Nanobody design against a Myxococcales cupredoxin domain-containing protein

This site on a cupredoxin domain-containing protein from a Myxococcales bacterium asks a binder to satisfy several kinds of chemistry at once. A short helix mixes charged and nonpolar side chains, an N-terminal strand offers backbone hydrogen bonds, and the loops are rich in small residues. All structures and binding effects here are computed, and none has been tested by experiment.

Target sequence: MKHAYAAALGIAAFFSLNCGSGDDGTPAANPAPAASSSSGGAAAAAATVTASGASFSPAEVRIKAGETVRWTFTGGSHNVVSGTSCAPDGKFTSGATKSSGTFDKTFDAAGTYEYYCDPHCGMGMKGKVIVE

Starting nanobody sequence: EVQLVESGGGTVQPGGSLRLSCEVSGTGVSIIYMGWDRQAPGKQRELVATILSGGRIYYADSVKGRFAISRDKDKNTVYLEMNNLKPEDTAVYYCDVFTLSLVTREYEESWGQGTQVTVSS

The predicted pose of the binder on its target:
């Protein structure tokens, strides 16, 4: 079994041999995100980030304080760990790696929150939430 | 395309040890990492350990101190030494290899067929 991923955005060649069985249907990761509203609980996230292959997409999102980012896990096993330079800063983590499902985080304070995928950070799998 | 040949699974008692191996072959690729996933019944697949080509190693918290990943670069073989095995380590273990195709410049992730590890008294 294999999955192909775009290399580091700098390589435009995609080859998807297997458009079926490993996928849980079409990717539902809408980049929906006007940071227009949030609420606690099951409400729609202000931004959605897909964790797949070796990247978070989009790698940078902007939201307002009090809003929620949803990470959706597809294609491989990933987590979300806050920190810089592949070192955790303790602000948030999704915990053990996941190959499916979601992780939601509500950001109550303005700031820039860098994060990475722990197993894949050495390959550049990093992202950032900018809270205004 | 890469090909993966896994071996080393089996049944052991709690506290026992196993060594998994996976020989990776293929042309026209650069190996970015090699490693091991596992999937227990009713659970999501979990990344257990990886070793990047540069030597950086990741372990899941649940196996740190008990499992050791290593590679033989000359044979493109990755090993997982599993010590002090616990019933919760029971799962199918998959060799997990991430490559960059030197032809298409795409990353590819490949998994083996899996080998059963069962830890029971």
């Amino acid at each position: 079994m294999k999955h192909a991923y775009a290399a580091a955005l700098g390589i435009a060649a995609f080859f998807s041999l297997n458009c079926g069985s490993g996928d849980d249907g079409t990717p539902a990761a809408n980049p929906a995100p006007a940071a227009s509203s949030s609420s606690g609980g099951a409400a729609a996230a202000a931004a959605t980030v897909t964790a797949s292959g070796a990247s978070f997409s989009p790698a940078e999102v902007r939201i307002k304080a009090g809003e929620t980012v949803r990470w959706t896990f597809t294609g491989g096993s990933h987590n979300v760990v806050s920190g810089t330079s592949c070192a955790p800063d303790g602000k948030f983590t999704s915990g053990a790696t996941k190959s499916s499902g979601t992780f939601d985080k509500t950001f109550d304070a303005a700031g820039t929150y860098e994060y990475y995928c722990d197993p894949h950070c050495g390959m550049g799998m990093k992202g950032k939430v900018i809270v205004e | 395309e890469v090909q993966l040949v896994e071996s080393g699974g089996g049944t052991v008692q709690p506290g026992g040890s196993l060594r998994l191996s996976c020989e990776v072959s293929g042309t026209g690729v650069s190996i970015i990492y090699m490693g091991w996933d596992r999937q227990a019944p009713g659970k999501q697949r979990e990344l257990v350990a990886t070793i990047l080509s540069g030597g950086r190693i990741y372990y899941a918290d649940s196996v740190k101190g008990r499992f050791a990943i290593s590679r033989d670069k000359d044979k493109n073989t990755v090993y997982l030494e599993m010590n002090n095995l616990k019933p919760e380590d029971t799962a199918v273990y998959y060799c997990d290899v991430f490559t960059l195709s030197l032809v298409t410049r795409e990353y590819e992730e490949s998994w083996g067929q899996g080998t059963q590890v069962t830890v029971s008294s």

Numbering is sequential along each chain rather than by an antibody scheme. Initially, the binder's Ile32, Tyr33, Leu52 and Tyr58 lie against the target helix, Asp118 to Met123, with Phe98 reaching it from CDR3. The binder's Tyr107, Glu109 and Trp111 form backbone hydrogen bonds with the target's N-terminal residues, while framework Gln44 and Leu47 meet the target loop from Thr97 to Ser100. Each round is compared with the parent, the best design so far.

In round 1, the R105T variant probably binds about as strongly as the parent. The binder's Arg105, in CDR3, only grazes target Ala7, and threonine makes no lasting contact, so the long cationic side chain seems dispensable. Elsewhere, binder Arg56 gains a hydrogen bond to the backbone of target Cys86. The parent stays.

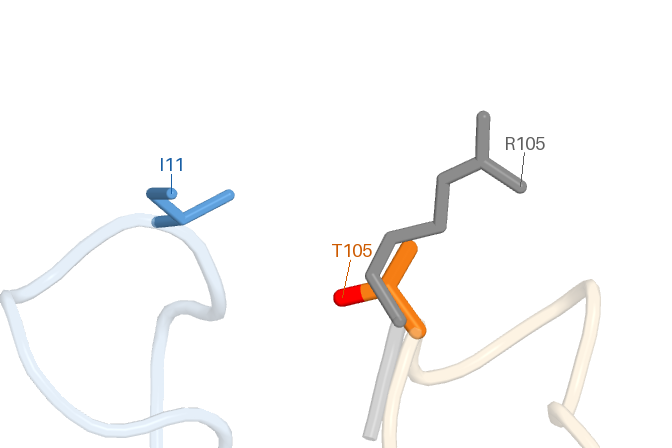
R105T near target Ile11, with the old side chain gray, the new one orange and target residues blue. The close-ups each come from a single predicted structure, whose polar contacts are dashed; a bond that most other predictions lack is treated as absent in the text.

In round 2, S30N+I32P likely makes the nanobody a much tighter binder. In CDR1, neither serine nor asparagine at position 30 holds a contact, and proline gives up Ile32's packing on target Met123. Binder Phe98 gains packing on target His120, Glu106 reaches target Ala6, and the Arg56 bond appears again, while Leu47 loses its backbone bond to target Thr97. Proline restricts the backbone and may settle the loop in a useful shape, but the two replacements cannot be credited separately. Both are carried forward.

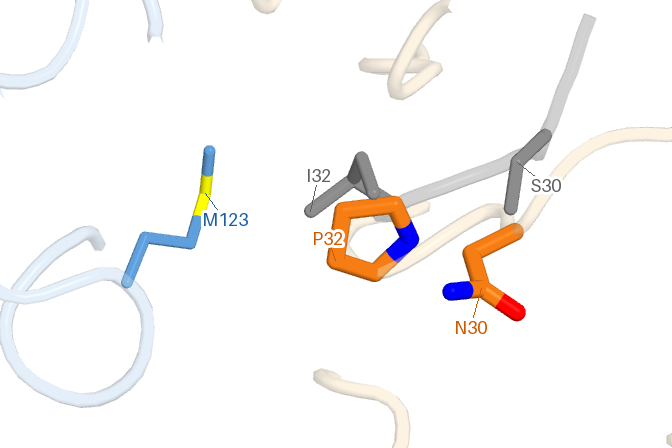
S30N+I32P, shown with target Met123.

In round 3, T50L is predicted to weaken the interaction greatly. Thr50, in CDR2, lightly touches target Pro119, and leucine packs against it, but the pose shifts. Despite new hydrogen bonds elsewhere, binder Tyr33 loses its packing on target His120, Leu52 leaves target Gly122, and Arg56 releases target Cys86. The larger side chain may disturb the fit of its neighbors around the helix. The parent is kept.

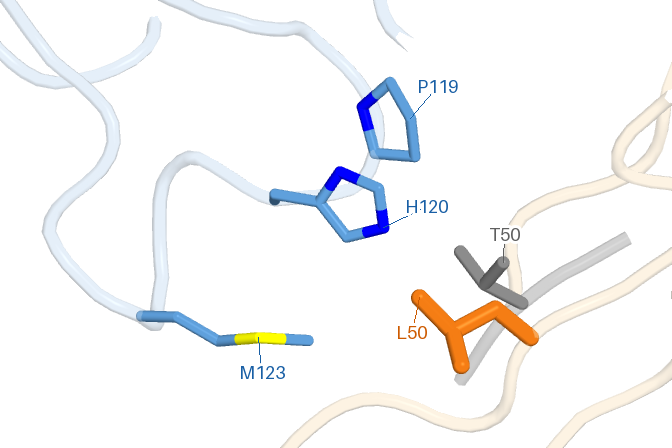
T50L with target Pro119, His120 and Met123.

Round 4 brings T50I+R105W, a probable large impairment to binding. Isoleucine also packs on target Pro119, while tryptophan loses the backbone hydrogen bond that Arg105 makes to target Ala7 in this parent. Binder Arg56 again releases target Cys86, and Phe98 comes off target Tyr5. Either replacement could be responsible, though the result fits a shortage of room at position 50. Neither is kept.

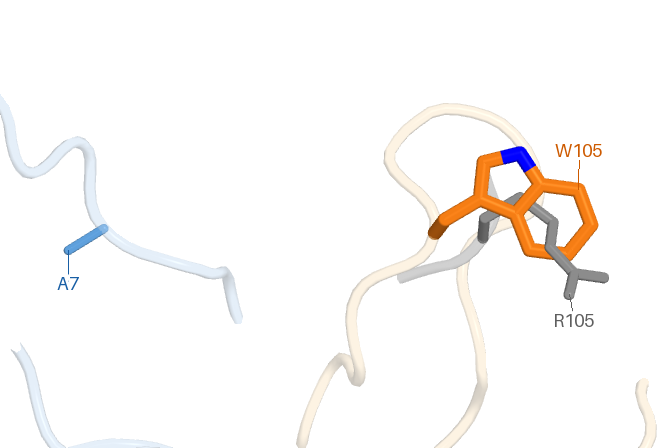
R105W beside target Ala7.

In round 5, Y58T+E109G appears in the model to disfavor binding strongly. In the parent, Tyr58 of CDR2 covers target Asp118 and Pro119, while Glu109 of CDR3 pairs its backbone with target His3 and both hydrogen-bonds to and packs on target Tyr5. The variant has no reliable pose, so its contacts are unknown. Removing an aromatic face at the helix and loosening the paired strand with glycine could each be costly. The parent stands.

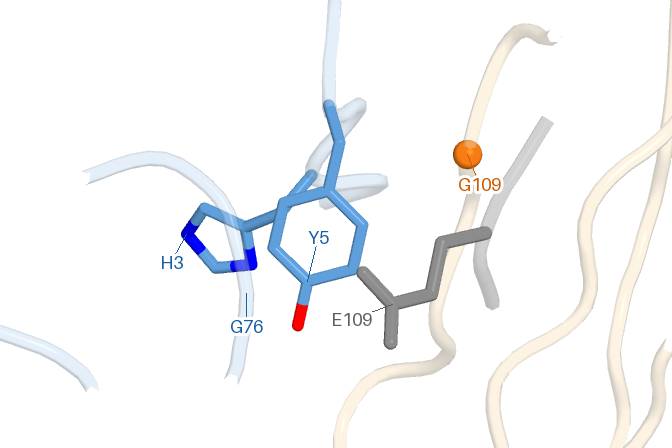
E109G with target His3, Tyr5 and Gly76.

In round 6, the E108I variant is expected to bind about as well as the parent. Glu108, in CDR3, forms a salt bridge with target Lys2 and packs on target Ala4, and isoleucine keeps only the packing. Binder Arg45 gains a backbone bond to target Ser99, while Glu109 loses its packing on target Tyr5. The salt bridge seems to add little, perhaps because water competes for both charges. The replacement is not adopted.

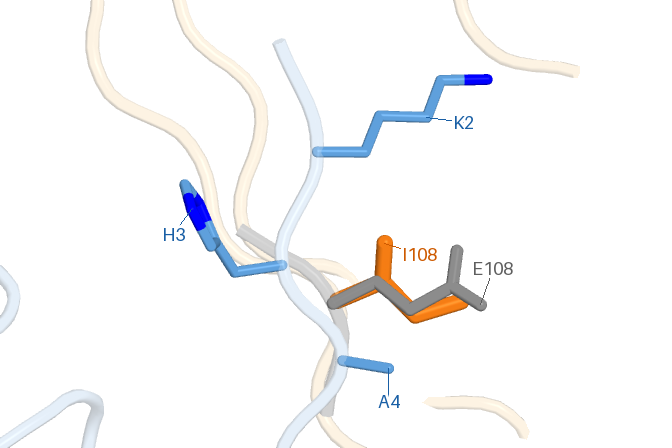
E108I with target Lys2, His3 and Ala4.

In round 7, F98S+E106L likely makes the nanobody a much looser binder. Both positions are in CDR3, where the parent's Phe98 packs among target Tyr5, Gly53, His120 and Met123, and Glu106 rests on target Ala6. The variant cannot be placed with confidence. Serine could hardly replace a ring that links the target's strand, loop and helix, making it the likelier cause, though it is not tested alone. The parent is unchanged.

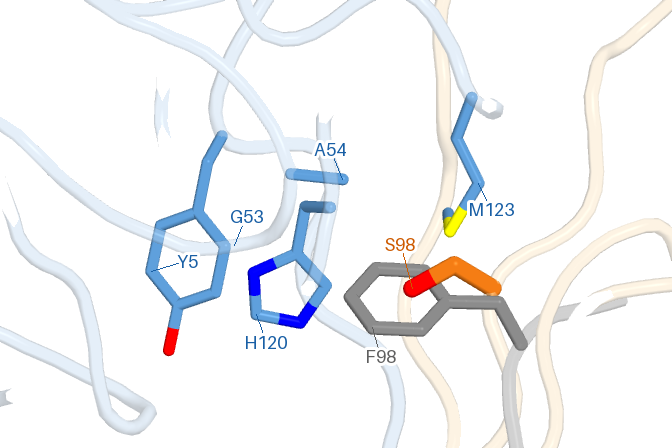
F98S with target Tyr5, Gly53, Ala54, His120 and Met123.

In round 8, Y107R+E109D greatly weakens the predicted interaction. The parent's Tyr107 pairs its backbone with target Tyr5 and packs on target Ala7, Ala54 and Met123, with Glu109 continuing the pairing at target His3. No dependable pose emerges. Arginine would bring charge to a nonpolar patch, and aspartate has a shorter reach and suits strands less well than glutamate, so either could hurt. Both are dropped.

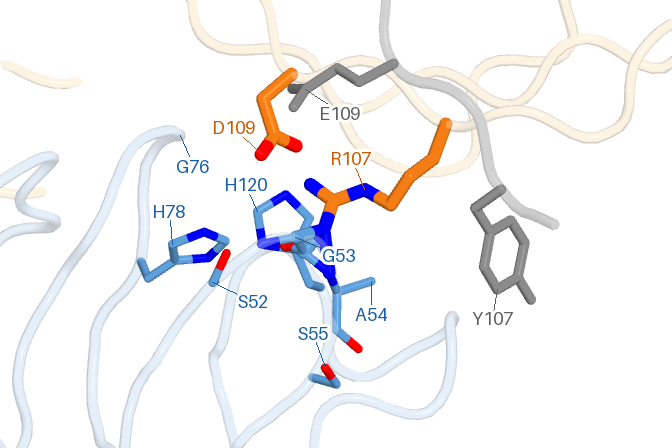
Y107R+E109D with target residues including Ala54, Gly76 and His120.

Round 9 brings G54S+S110M, a probable improvement in binding. Position 54, in CDR2, has no stable target contact before or after. Ser110, in CDR3, brushes target Met1 and Lys2, and methionine holds no steady contact in this model, while binder Glu106 loses its packing on target Ala6. These contacts do not explain the gain. The pair joins the parent.

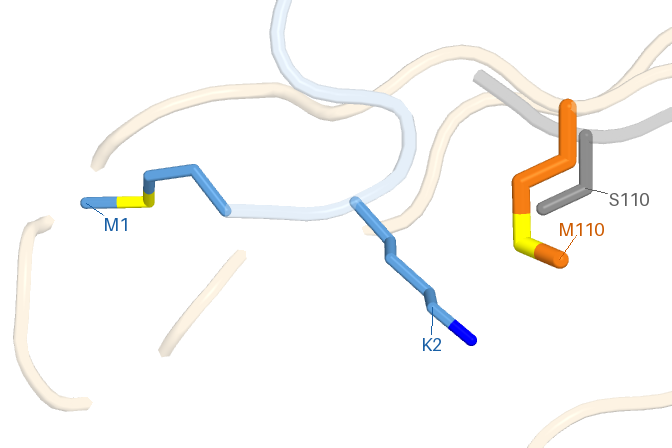
S110M beside target Met1 and Lys2.

In round 10, Y33F, taken on its own, is predicted to favor binding. This CDR1 replacement removes the hydroxyl and the hydrogen bond to target His120, but the ring still packs on His120 and Met123. In the framework, Arg45 gains a backbone bond to target Ser77, and Leu47 packs on that serine and recovers its bond to target Thr97. The hydroxyl may not repay the cost of shedding water here, or it may hold the binder slightly out of place. Phe33 is carried forward.

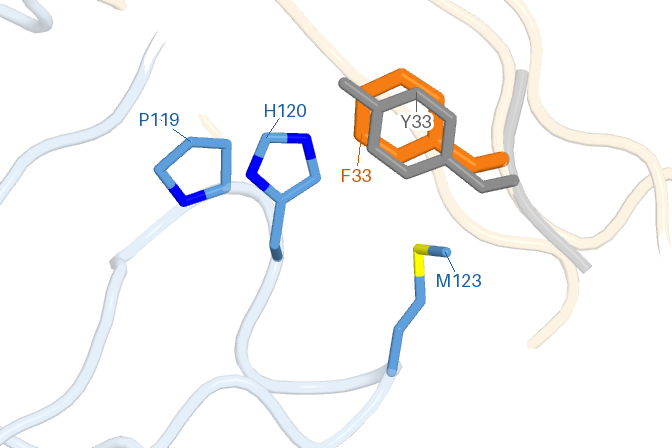
Y33F with target Pro119, His120 and Met123.

In round 11, the T50Y+E106V variant probably binds far less strongly. Tyrosine packs on target Pro119, while valine lacks the contact with target Ala6 that Glu106 makes in the current parent. The pose shifts, bringing binder Pro32 onto target Met123 but costing Arg45 and Leu47 their bonds to target Ser77 and Thr97. Added bulk at position 50 again accompanies a loss, although valine may share the blame. The parent stays.

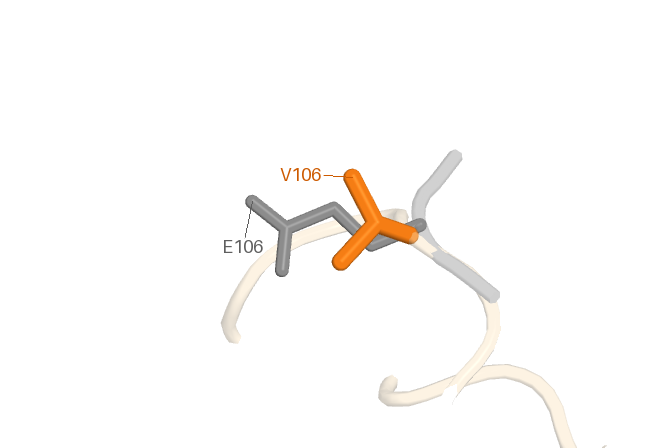
E106V, with the old binder laid onto the new pose and no target residue close enough to draw.

In round 12, F33S+E106F is expected to give a looser binder. Serine only skims target Met123, where Phe33 packs on both it and His120. Phenylalanine at 106 trades packing on target Ala6 for glancing contact with Tyr5 and Ala7. Binder Leu52 reaches target Met123, but Arg45 loses its bonds to target Ser77 and Ser99. The missing ring at position 33 is a plausible, unproven cause. Neither replacement is kept.

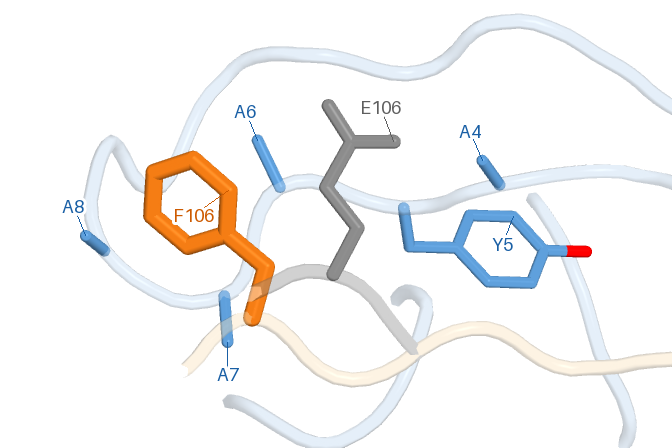
E106F beside target Ala4 through Ala8.

In round 13, F33Y+E109D leaves the modeled interaction much weaker. Tyrosine keeps the packing on target His120 and Met123, and aspartate keeps the backbone bond to target His3 and the packing on Tyr5. The losses lie elsewhere, with binder Gln44 giving up contacts to target Lys98 and Ser100, and Arg45 to target Ser77. Undoing round 10 presumably costs something, and the size of the drop suggests that aspartate does too, though the local contacts do not show why. The parent is retained.

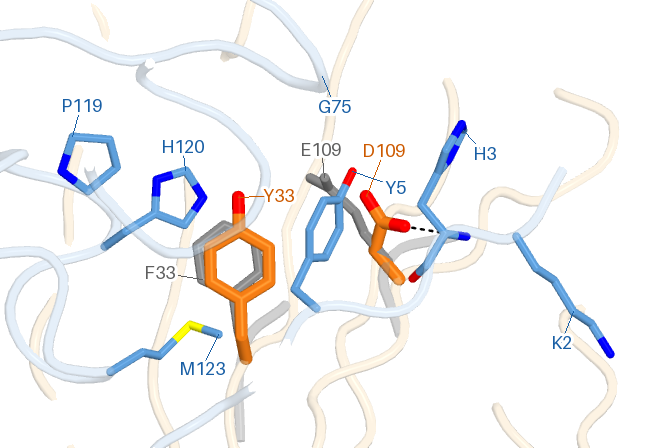
F33Y+E109D with target residues including His3, Tyr5, His120 and Met123.

Round 14 brings L52A+L100I, probably a severe impairment to binding. Alanine loses the packing of CDR2's Leu52 on target Gly122, while position 100, in CDR3, has no lasting contact either way. The pose shifts, and binder Glu109 and Trp111 lose their packing on target Tyr5 and His3. Glycine has no side chain, so the binder may need leucine's reach to cover it, but an indirect effect of isoleucine remains possible. Both are discarded.

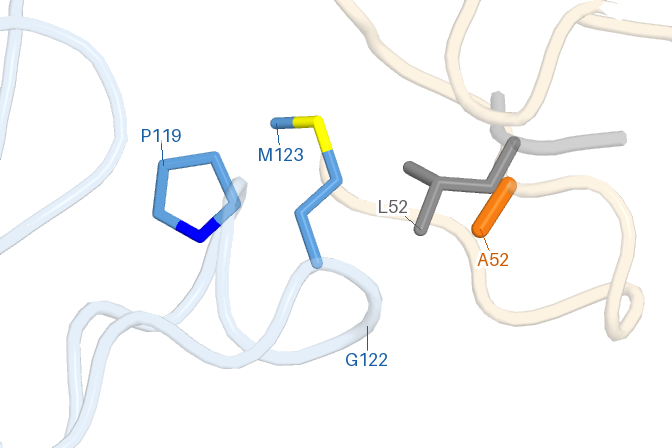
L52A with target Pro119, Gly122 and Met123.

In round 15, Y107F+E108Y appears to be neutral for predicted binding. Phenylalanine packs on target Ala54 and Met123 just as Tyr107 does, suggesting that the hydroxyl is unnecessary. Glu108 now only grazes target His3 and Ala4, and tyrosine finds no steady contact, consistent with the tolerance seen in round 6. The parent stays.

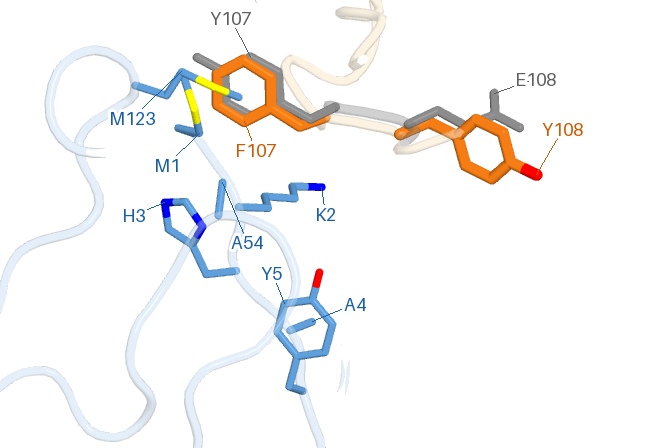
Y107F+E108Y with target Met1 through Tyr5, Ala54 and Met123.

In round 16, the R105Y+E109Y variant probably binds much less strongly. Position 105 loses a faint contact with target Leu9. Tyr109 abandons target His3 and Tyr5, instead packing on target Gly53, Gly75 and Gly76 and hydrogen-bonding to His120 and the Gly53 backbone. The pose shifts, and binder Gln44 loses contacts with target Lys98, Ser99 and Ser100. The new interactions apparently fail to compensate, although neither replacement is isolated. The pair is not adopted.

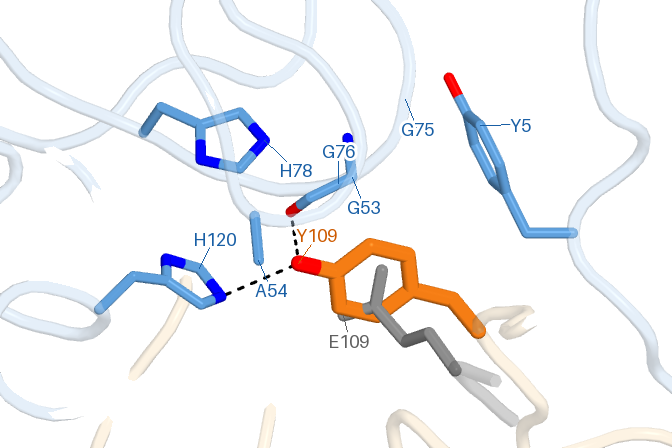
E109Y with target residues including Tyr5, Gly53, Gly75, Gly76 and His120.

The best design is the parent from round 10, carrying S30N+I32P+Y33F+G54S+S110M. It is predicted to bind far better than the start, with a confidently modeled interface. In that model, binder Met110 packs on target Lys2, and Arg56 forms a salt bridge with target Asp118.

Final nanobody sequence: EVQLVESGGGTVQPGGSLRLSCEVSGTGVNIPFMGWDRQAPGKQRELVATILSSGRIYYADSVKGRFAISRDKDKNTVYLEMNNLKPEDTAVYYCDVFTLSLVTREYEEMWGQGTQVTVSS

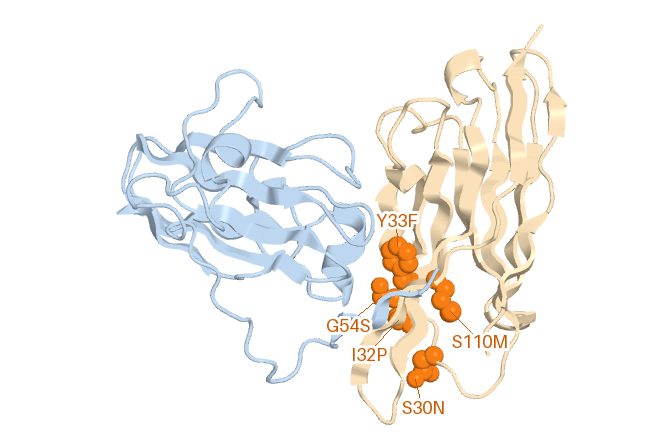
The final complex, with the target pale blue, the binder pale orange and side chains that differ from the start as orange spheres.

The predictions favor a binder that covers the target helix with aromatic and nonpolar side chains. That means phenylalanine in preference to tyrosine at 33 against target His120 and Met123, and probably the rings of Phe98 and Tyr58, the reach of Leu52, and either tyrosine or phenylalanine at 107. They favor keeping Glu109 along the target strand, since every variant that changes it fares far worse, though always with a second replacement. Framework Gln44, Arg45 and Leu47 supply hydrogen bonds to the target loops that often slip in weaker designs. Asn30 with Pro32, and Ser54 with Met110, are supported only as pairs. Position 108 needs no charge, and 105 accepts threonine. The predictions argue against enlarging Thr50 beside target Pro119, stripping the side chains that cover the helix, and buying new local contacts at the expense of the overall pose.